The target was an EthD family reductase from Acidobacteriota. The site was a largely helical stretch of its surface, together with the loop that follows and a small part of a strand, and the binder was a nanobody.

Target sequence: MKSQEEHGMQRVTVLYPNAADTKFDFDYYLAKHVPWVAGLVGQKIEVRRGIASVSGSRAAFICVATIFIESAEQFKAVFAEHGAKILADIPNYTNSQPFVQIDEVLQG

Starting nanobody: QVQLVESGGGVVQPGRSLRLSCAASGSLFNIGAMGWYRQAPGKQRELVASILVLIDDPNYADSVKGRFTISRDNSKNTMYLQMNSLKPEDTAVYYCYATQVALDKYGGLLKYNYWGQGTQVTVSS

This is the structural model for those sequences.
């Protein structure tokens, strides 16, 4: 267990649906978008690529990102100020409109 | 191109409720905000309620806080304004709006605003 690193008990989960015509530029996302957003929120962002469903068919989400946050209020304040530009950058890396939700960690 | 169609307006007595709907269609990718403006006779159009679409974060004009609630149903691409405890001063044409965002080639923010045709709300005894 890496018990020395502390993270808040809440997460923002960003889910990019994976349709047949979905395109996702991971090079841009990882090099430009994610570092920029991480700097704005001041928080760790974990990024995962969808490989497949458990049955072996197409993964439901082409990309899943997790933003480690202390509180929904802090995140919403950052998004209220910067969210328009964050959203406007999405077409530079994908044609997939993400779902965004705030989660509470119940078990780590 | 985004098309917005309002419905649900009408004539009601003070203290009653109405629910407005705004059905959105067209190219709905990258809509940053949606909401409602209203315009009473002889007055400028004013913001009533807005919502940041991605995080579902509403904002209200002081004059309607506690009485009006904005909400969305993504499965129907429809936004609602629930208007409770209506007063004569709420009489106006209510307009749905949406803002689509993009970046220009220099990284500047571009906003494209879309408006519905409006729906009349009249509160009178």
């Amino acid at each position: 267990m890496k018990s020395q690193e502390e993270h808040g008990m809440q997460r923002v989960t960003v889910l990019y649906p994976n349709a047949a015509d979905t395109k996702f530029d991971f090079d841009y996302y990882l090099a430009k978008h994610v570092p920029w957003v991480a700097g704005l929120v001041g928080q760790k962002i974990e990024v995962r690529r969808g490989i497949a469903s458990v049955s072996g068919s197409r993964a439901a989400f082409i990309c899943v990102a997790t933003i480690f946050i202390e509180s929904a209020e802090q995140f919403k304040a950052v998004f209220a100020e910067h969210g328009a530009k964050i959203l406007a950058d999405i077409p530079n890396y994908t044609n997939s409109q993400p779902f965004v939700q705030i989660d509470e960690v119940l078990q780590g | 191109q985004v098309q917005l169609v309002e419905s649900g307006g009408g004539v009601v007595q003070p203290g009653r409720s109405l629910r407005l709907s705004c059905a959105a269609s067209g190219s709905l990718f990258n809509i940053g905000a949606m909401g409602w403006y209203r315009q009473a006779p002889g007055k400028q159009r004013e913001l009533v309620a807005s919502i940041l679409v991605l995080i579902d974060d509403p904002n209200y004009a002081d004059s309607v806080k506690g009485r009006f609630t904005i909400s969305r149903d993504n499965s129907k691409n429809t936004m609602y304004l629930q208007m409770n405890s209506l007063k004569p001063e709420d009489t106006a044409v209510y307009y749905c709006y949406a803002t689509q965002v993009a970046l220009d080639k220099y990284g500047g923010l571009l906003k494209y605003n879309y408006w519905g045709q409006g729906t009349q709300v009249t509160v009178s005894s």

Every structure and outcome here was predicted by computation, with no affinity measurements behind it. Residues are numbered sequentially along each chain, not by an antibody scheme.

In the starting model, the nanobody's CDR1 loop lay against target residues from L87 to Q97, CDR2 met the target's K76, F79 and V100, and CDR3 covered its helical surface from A84 to D89. Each round made one mutation in the working design, the best nanobody up to that point.

## Round 1: L103W

L103, in CDR3, rested on the target's A88 and D89. Swapping it for tryptophan was expected to hurt binding. The variant had no reliable pose, though a large, rigid ring may have been hard to seat against this helix.

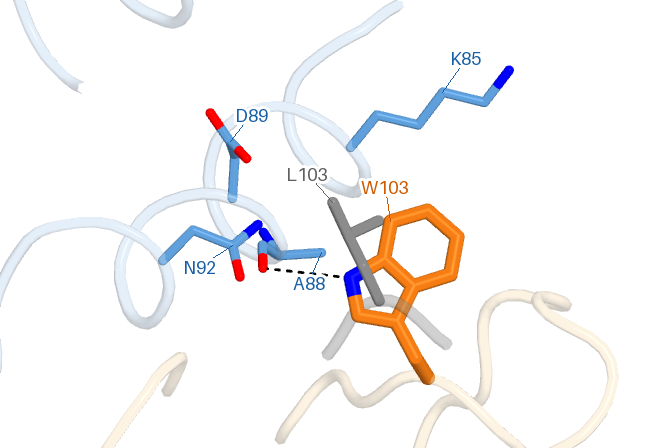
L103W with target K85, A88, D89 and N92, showing the old side chain in gray, the new in orange and target residues in blue. Throughout, dashed lines are the polar contacts of just the one model drawn; only those that persist from model to model count as bonds in the text.

## Round 2: N30G

In CDR1, N30 touched target L87 and P91, hydrogen-bonded to the backbone of L87, and used its own backbone to bond with target Q97. Glycine was expected to hurt. No convincing complex emerged, plausibly because glycine removed a hydrogen-bonding side chain and loosened the loop.

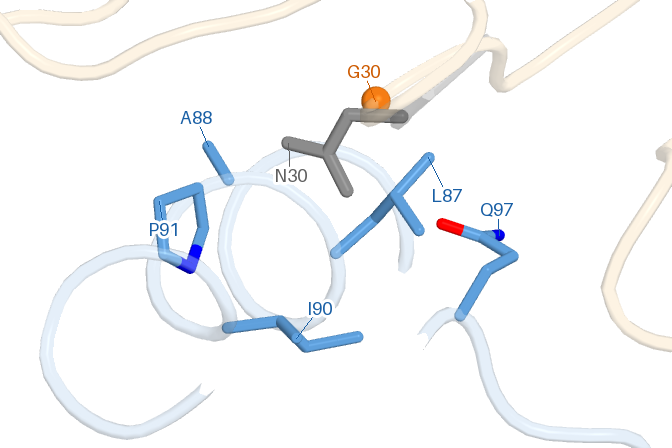
N30G with target L87, A88, I90, P91 and Q97.

## Round 3: G107V

Valine replaced G107, a CDR3 residue whose backbone hydrogen-bonded to target K85. The prediction was that this would hurt, and the variant's placement was uncertain. Glycine allows backbone angles that valine resists, and the loop may have needed them.

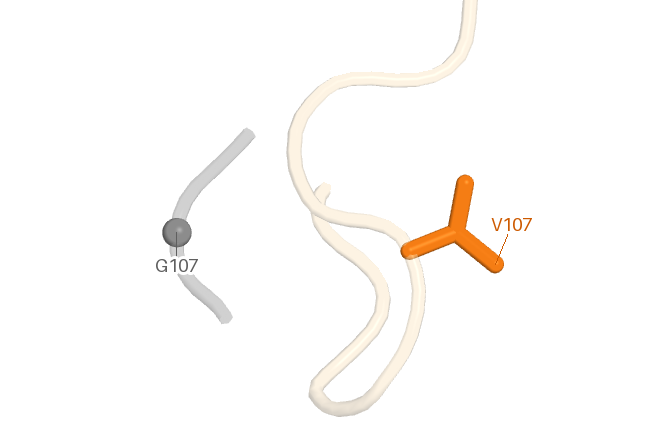
G107V laid onto the earlier design's pose, with no target residue close enough to draw.

## Round 4: N30H

Histidine took the place of N30 and its hydrogen bond to the target's L87 backbone. This was expected to hurt, and left no trustworthy pose. Histidine can also form hydrogen bonds, but its bulkier ring probably could not reproduce the amide's geometry.

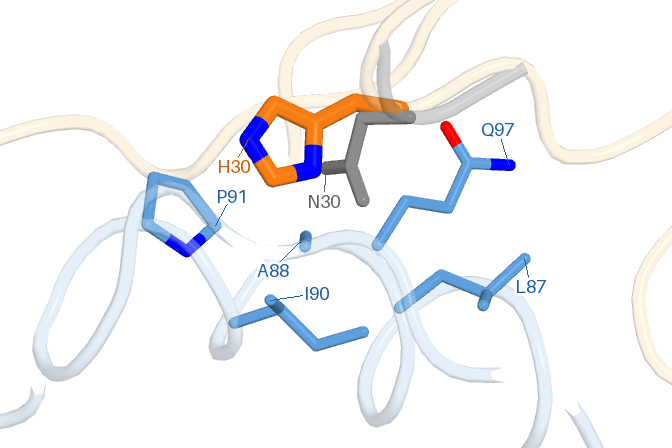
N30H with target L87, A88, I90, P91 and Q97.

## Round 5: I55V

I55, in CDR2, leaned on target K76 and F79. Shortening it to valine was expected to hurt. The complex could not be modelled with confidence, but losing even one carbon may have loosened the hydrophobic fit.

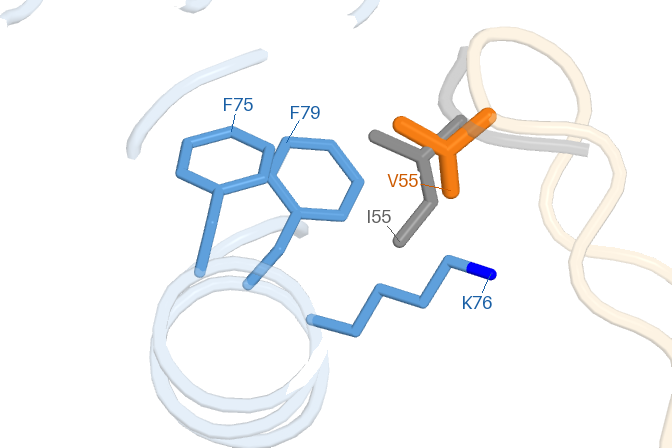
I55V with target F75, K76 and F79.

## Round 6: T99E

T99, in CDR3, had no consistent contact with the target. Glutamate here was expected to help, and T99E joined the working design. The new residue made no consistent contact either, although the nanobody's L54 now reached target P98. An indirect effect on loop shape is possible, but the contacts did not settle the cause.

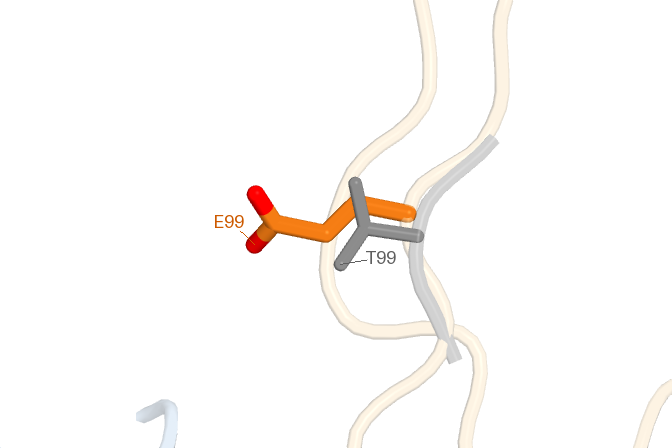
T99E, with no target residue close enough to draw.

## Round 7: A33S

Serine added a hydroxyl to A33, a CDR1 residue without a lasting target contact. Predicted binding stayed about the same, so alanine remained. Serine did not engage the target either, which probably explains the indifference.

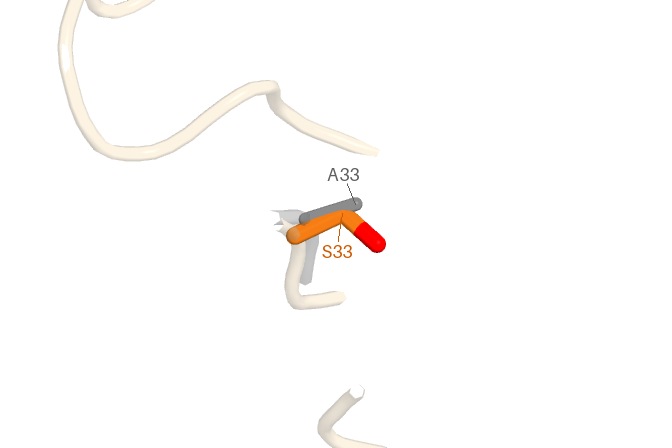
A33S, with no target residue near enough to show.

## Round 8: D57G

D57, in CDR2, only grazed target K76. Cutting it back to glycine was expected to hurt. That contact vanished, the nanobody's N30 stopped resting on target L87, and its L54 lost target P98. The aspartate may have offered charge attraction to the lysine, or steadied the loop.

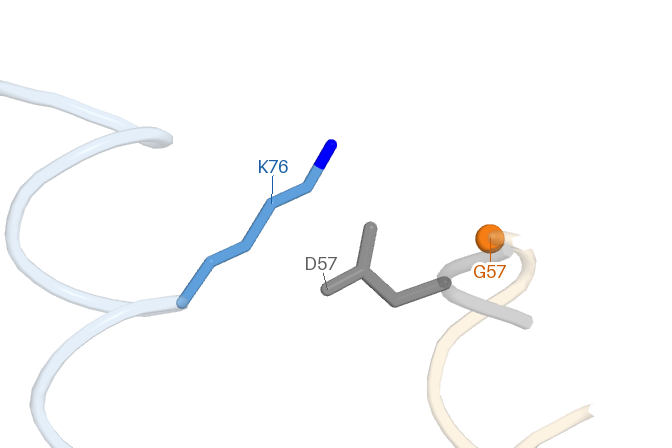
D57G with target K76.

## Round 9: I55F

In the working design, I55 sat against target F79. Phenylalanine in its place was expected to hurt. The ring reached target F75 and V100 as well as F79, but the nanobody's N30 lost its packing against target L87. Extra bulk in CDR2 may have shifted the fit of CDR1.

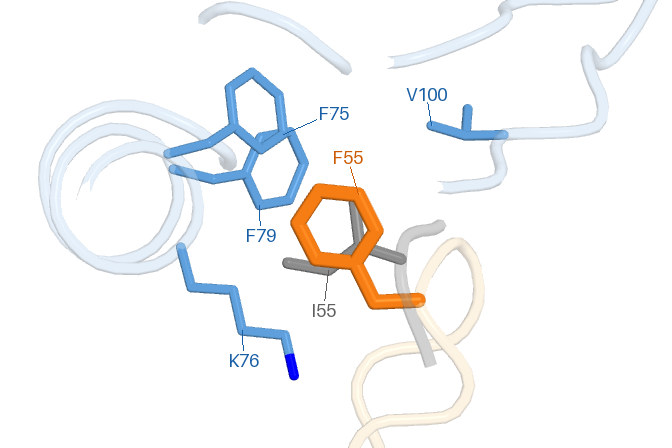
I55F with target F75, K76, F79 and V100.

## Round 10: L109P

L109, in CDR3, covered target A84 and K85. Proline was expected to hurt badly, and no dependable pose was found. It restricts the backbone and lacks leucine's reach, so it could have spoiled both loop shape and packing.

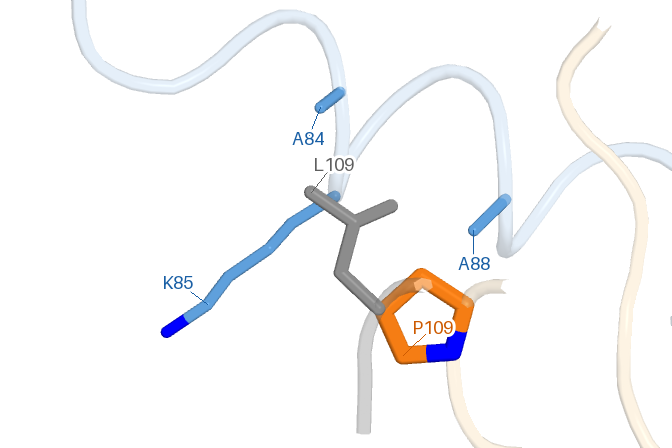
L109P with target A84, K85 and A88.

## Round 11: L54Q

Glutamine replaced L54, the CDR2 residue nestled among target F79, P98 and V100. The change was expected to hurt. On the target, glutamine kept F79 and picked up L87 but let go of P98 and V100. A polar amide was probably a poor match for this greasy patch.

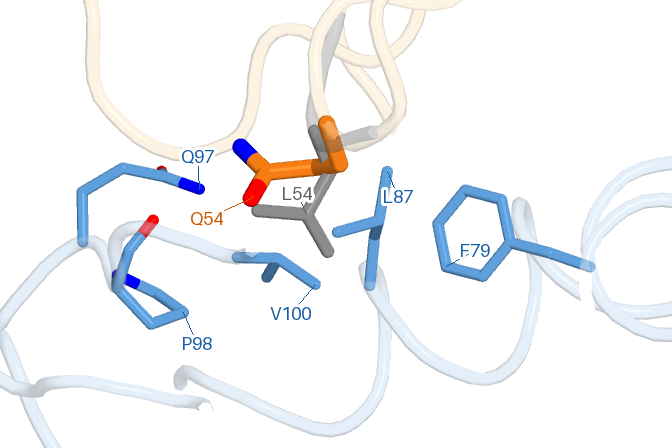
L54Q with target F79, L87, Q97, P98 and V100.

## Round 12: L103M

L103, by now lying across target K85, A88 and D89, became methionine. This was expected neither to help nor to hurt, and leucine stayed. Methionine touched the same residues, suggesting that a flexible chain of similar size could fit where tryptophan had struggled.

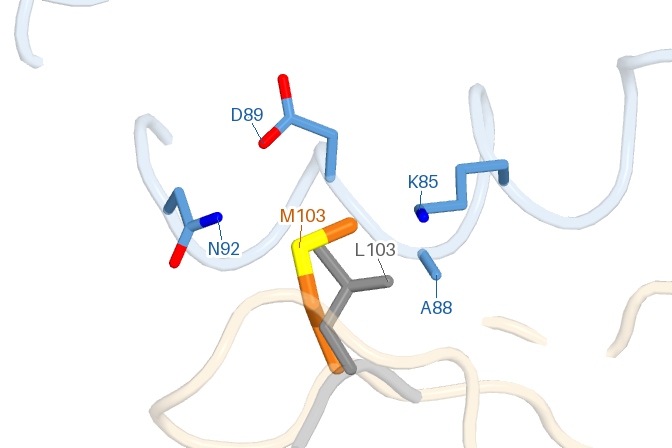
L103M with target K85, A88, D89 and N92.

## Round 13: N30H

Histidine was tried again, now alongside T99E, with N30 still holding target L87, P91 and Q97. This time it was expected to hurt severely. Again there was no credible pose, so T99E apparently did nothing to relax the preference for asparagine.

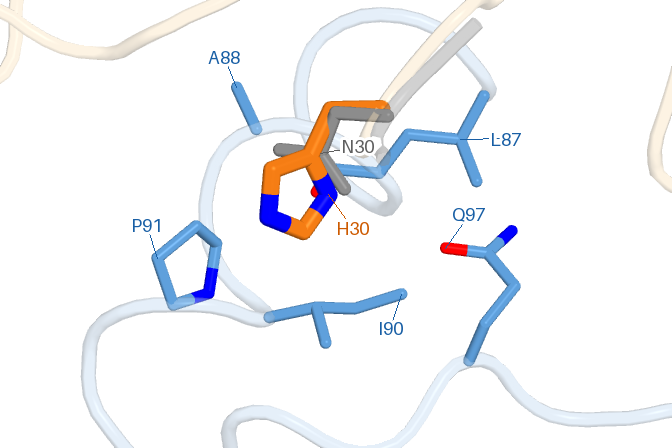
N30H beside target L87, A88, I90, P91 and Q97.

## Round 14: L109I

L109, against target A84 and K85, was exchanged for its isomer isoleucine. The swap was expected to hurt a great deal, and the nanobody could not be placed reliably. With size and hydrophobicity nearly unchanged, shape was the likely cause: isoleucine branches right next to the backbone.

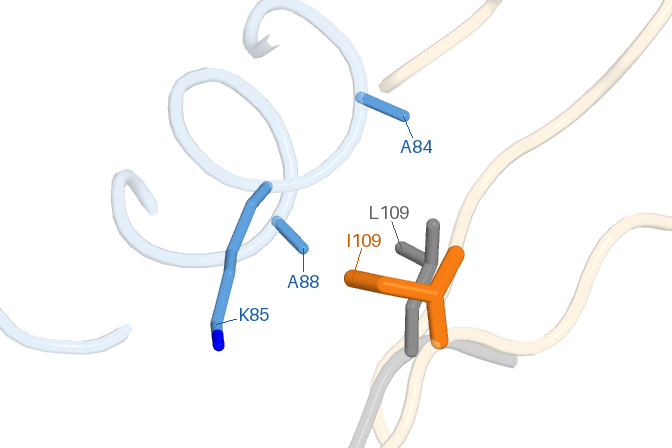
L109I with target A84, K85 and A88.

## Round 15: L54W

Tryptophan went in for L54, which faced target F79, P98 and V100. It was expected to hurt. The ring kept all those partners and added target L87, while the nanobody's V101 gained target A84. However, N30 in CDR1 lost its hydrogen bond to the target's L87 backbone, a loss the added packing may not have repaid.

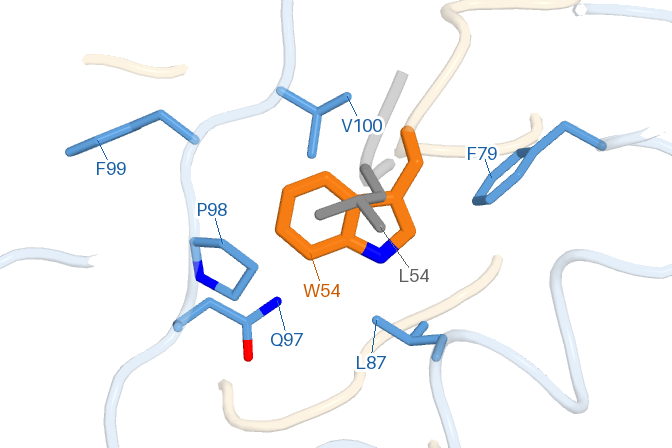
L54W with target F79, L87, Q97, P98, F99 and V100.

## Round 16: L109M

Unbranched methionine replaced L109 over target A84 and K85. It was expected to hurt, though less than proline or isoleucine. Methionine kept both contacts and added target A88, which also formed a backbone-to-backbone hydrogen bond with the nanobody's L103. Meanwhile L54 in CDR2 slipped off target P98, so a closer fit in one loop may have cost another.

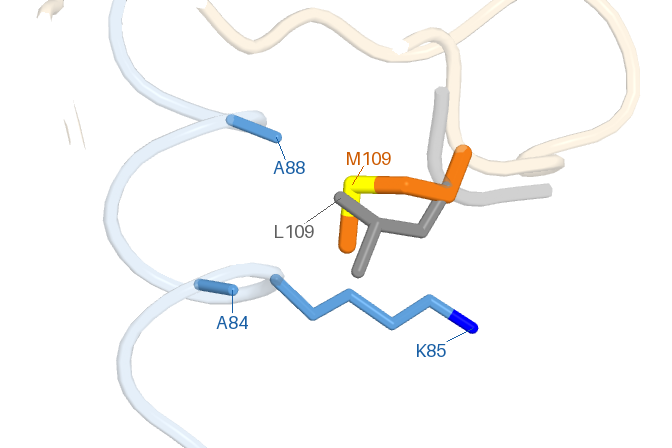
L109M with target A84, K85 and A88.

## Round 17: I55L

I55, on target F79, became leucine. The expectation was that this would hurt. Like phenylalanine, leucine spread across target F75, F79 and V100, and target L87 gained packing from the nanobody's L54 while losing it from N30. With smaller, larger and equal-sized replacements all disfavored, isoleucine's particular shape seemed to matter.

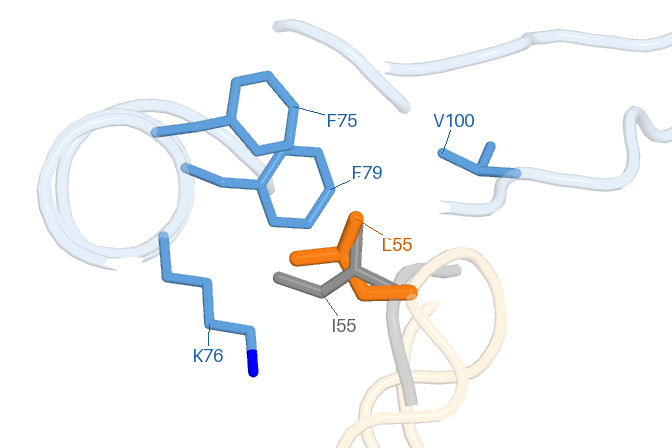
I55L with target F75, K76, F79 and V100.

## Round 18: G32F

G32, in CDR1, just brushed target L87. Phenylalanine here was expected to help greatly, and G32F was carried forward. The ring settled against target F79, G83, A84 and L87. Elsewhere, the nanobody's L52 gained target F79 and its V101 gained target A84, although its N30 gave up the backbone bond to target Q97. The target's small G83 and A84 probably left a hollow between larger hydrophobic side chains, which a ring could fill and glycine could not.

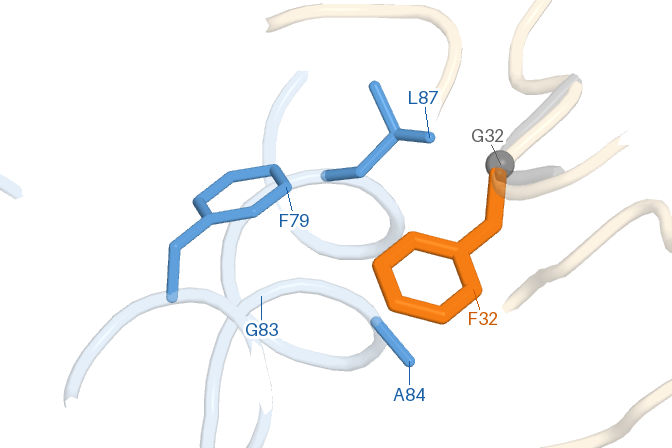
G32F with target F79, G83, A84 and L87.

## Round 19: L28F

L28, a CDR1 residue with no regular target contact, became phenylalanine. Little change in binding was expected, and the mutation was not kept. The ring found no partner on the target, so it presumably had nothing to add.

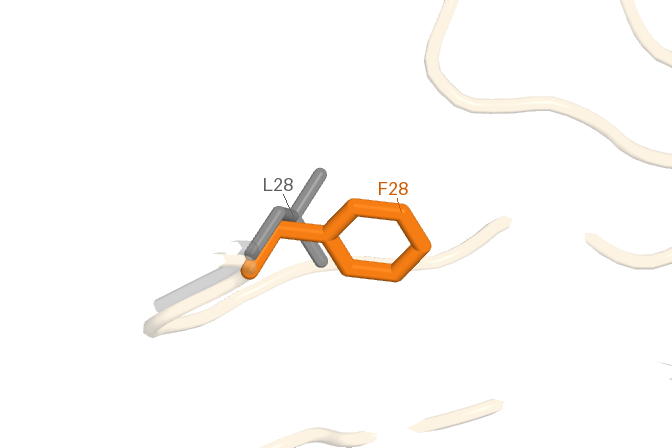
L28F, with no target residue close enough to draw.

## The final design

The best design carried G32F/T99E and was predicted to bind far better than the start, with moderate confidence in its modelled interface.

Final sequence: QVQLVESGGGVVQPGRSLRLSCAASGSLFNIFAMGWYRQAPGKQRELVASILVLIDDPNYADSVKGRFTISRDNSKNTMYLQMNSLKPEDTAVYYCYAEQVALDKYGGLLKYNYWGQGTQVTVSS

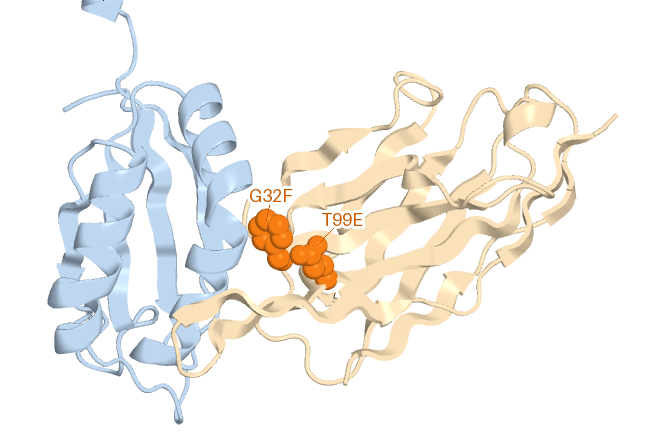
The whole final complex, with the target pale blue, the nanobody pale orange and the G32F/T99E side chains as orange spheres.

## What this target wants

The predictions favored hydrophobic cover of the target surface around F79 and L87. On the nanobody, that meant an aromatic ring at 32, supported by aliphatic L52, L54, I55 and V101, with F29 lying against target I90 and P91. Of these, F29, L52 and V101 were never varied. Along the target helix, the nanobody did best with leucine at 109 and accepted leucine or methionine at 103.

Among the nanobody's polar residues, the models favored asparagine at 30 for its bond to the target backbone, and aspartate at 57, which formed a salt bridge with target K76 in the final complex. They also preferred glutamate at 99, for reasons the contacts left unclear.

They argued against tryptophan at nanobody positions 54 and 103, a polar side chain at 54, valine in place of G107, and even conservative swaps at 55 and 109. Extra contacts were predicted to pay when they filled unused space, but not when they disturbed a residue that already fitted.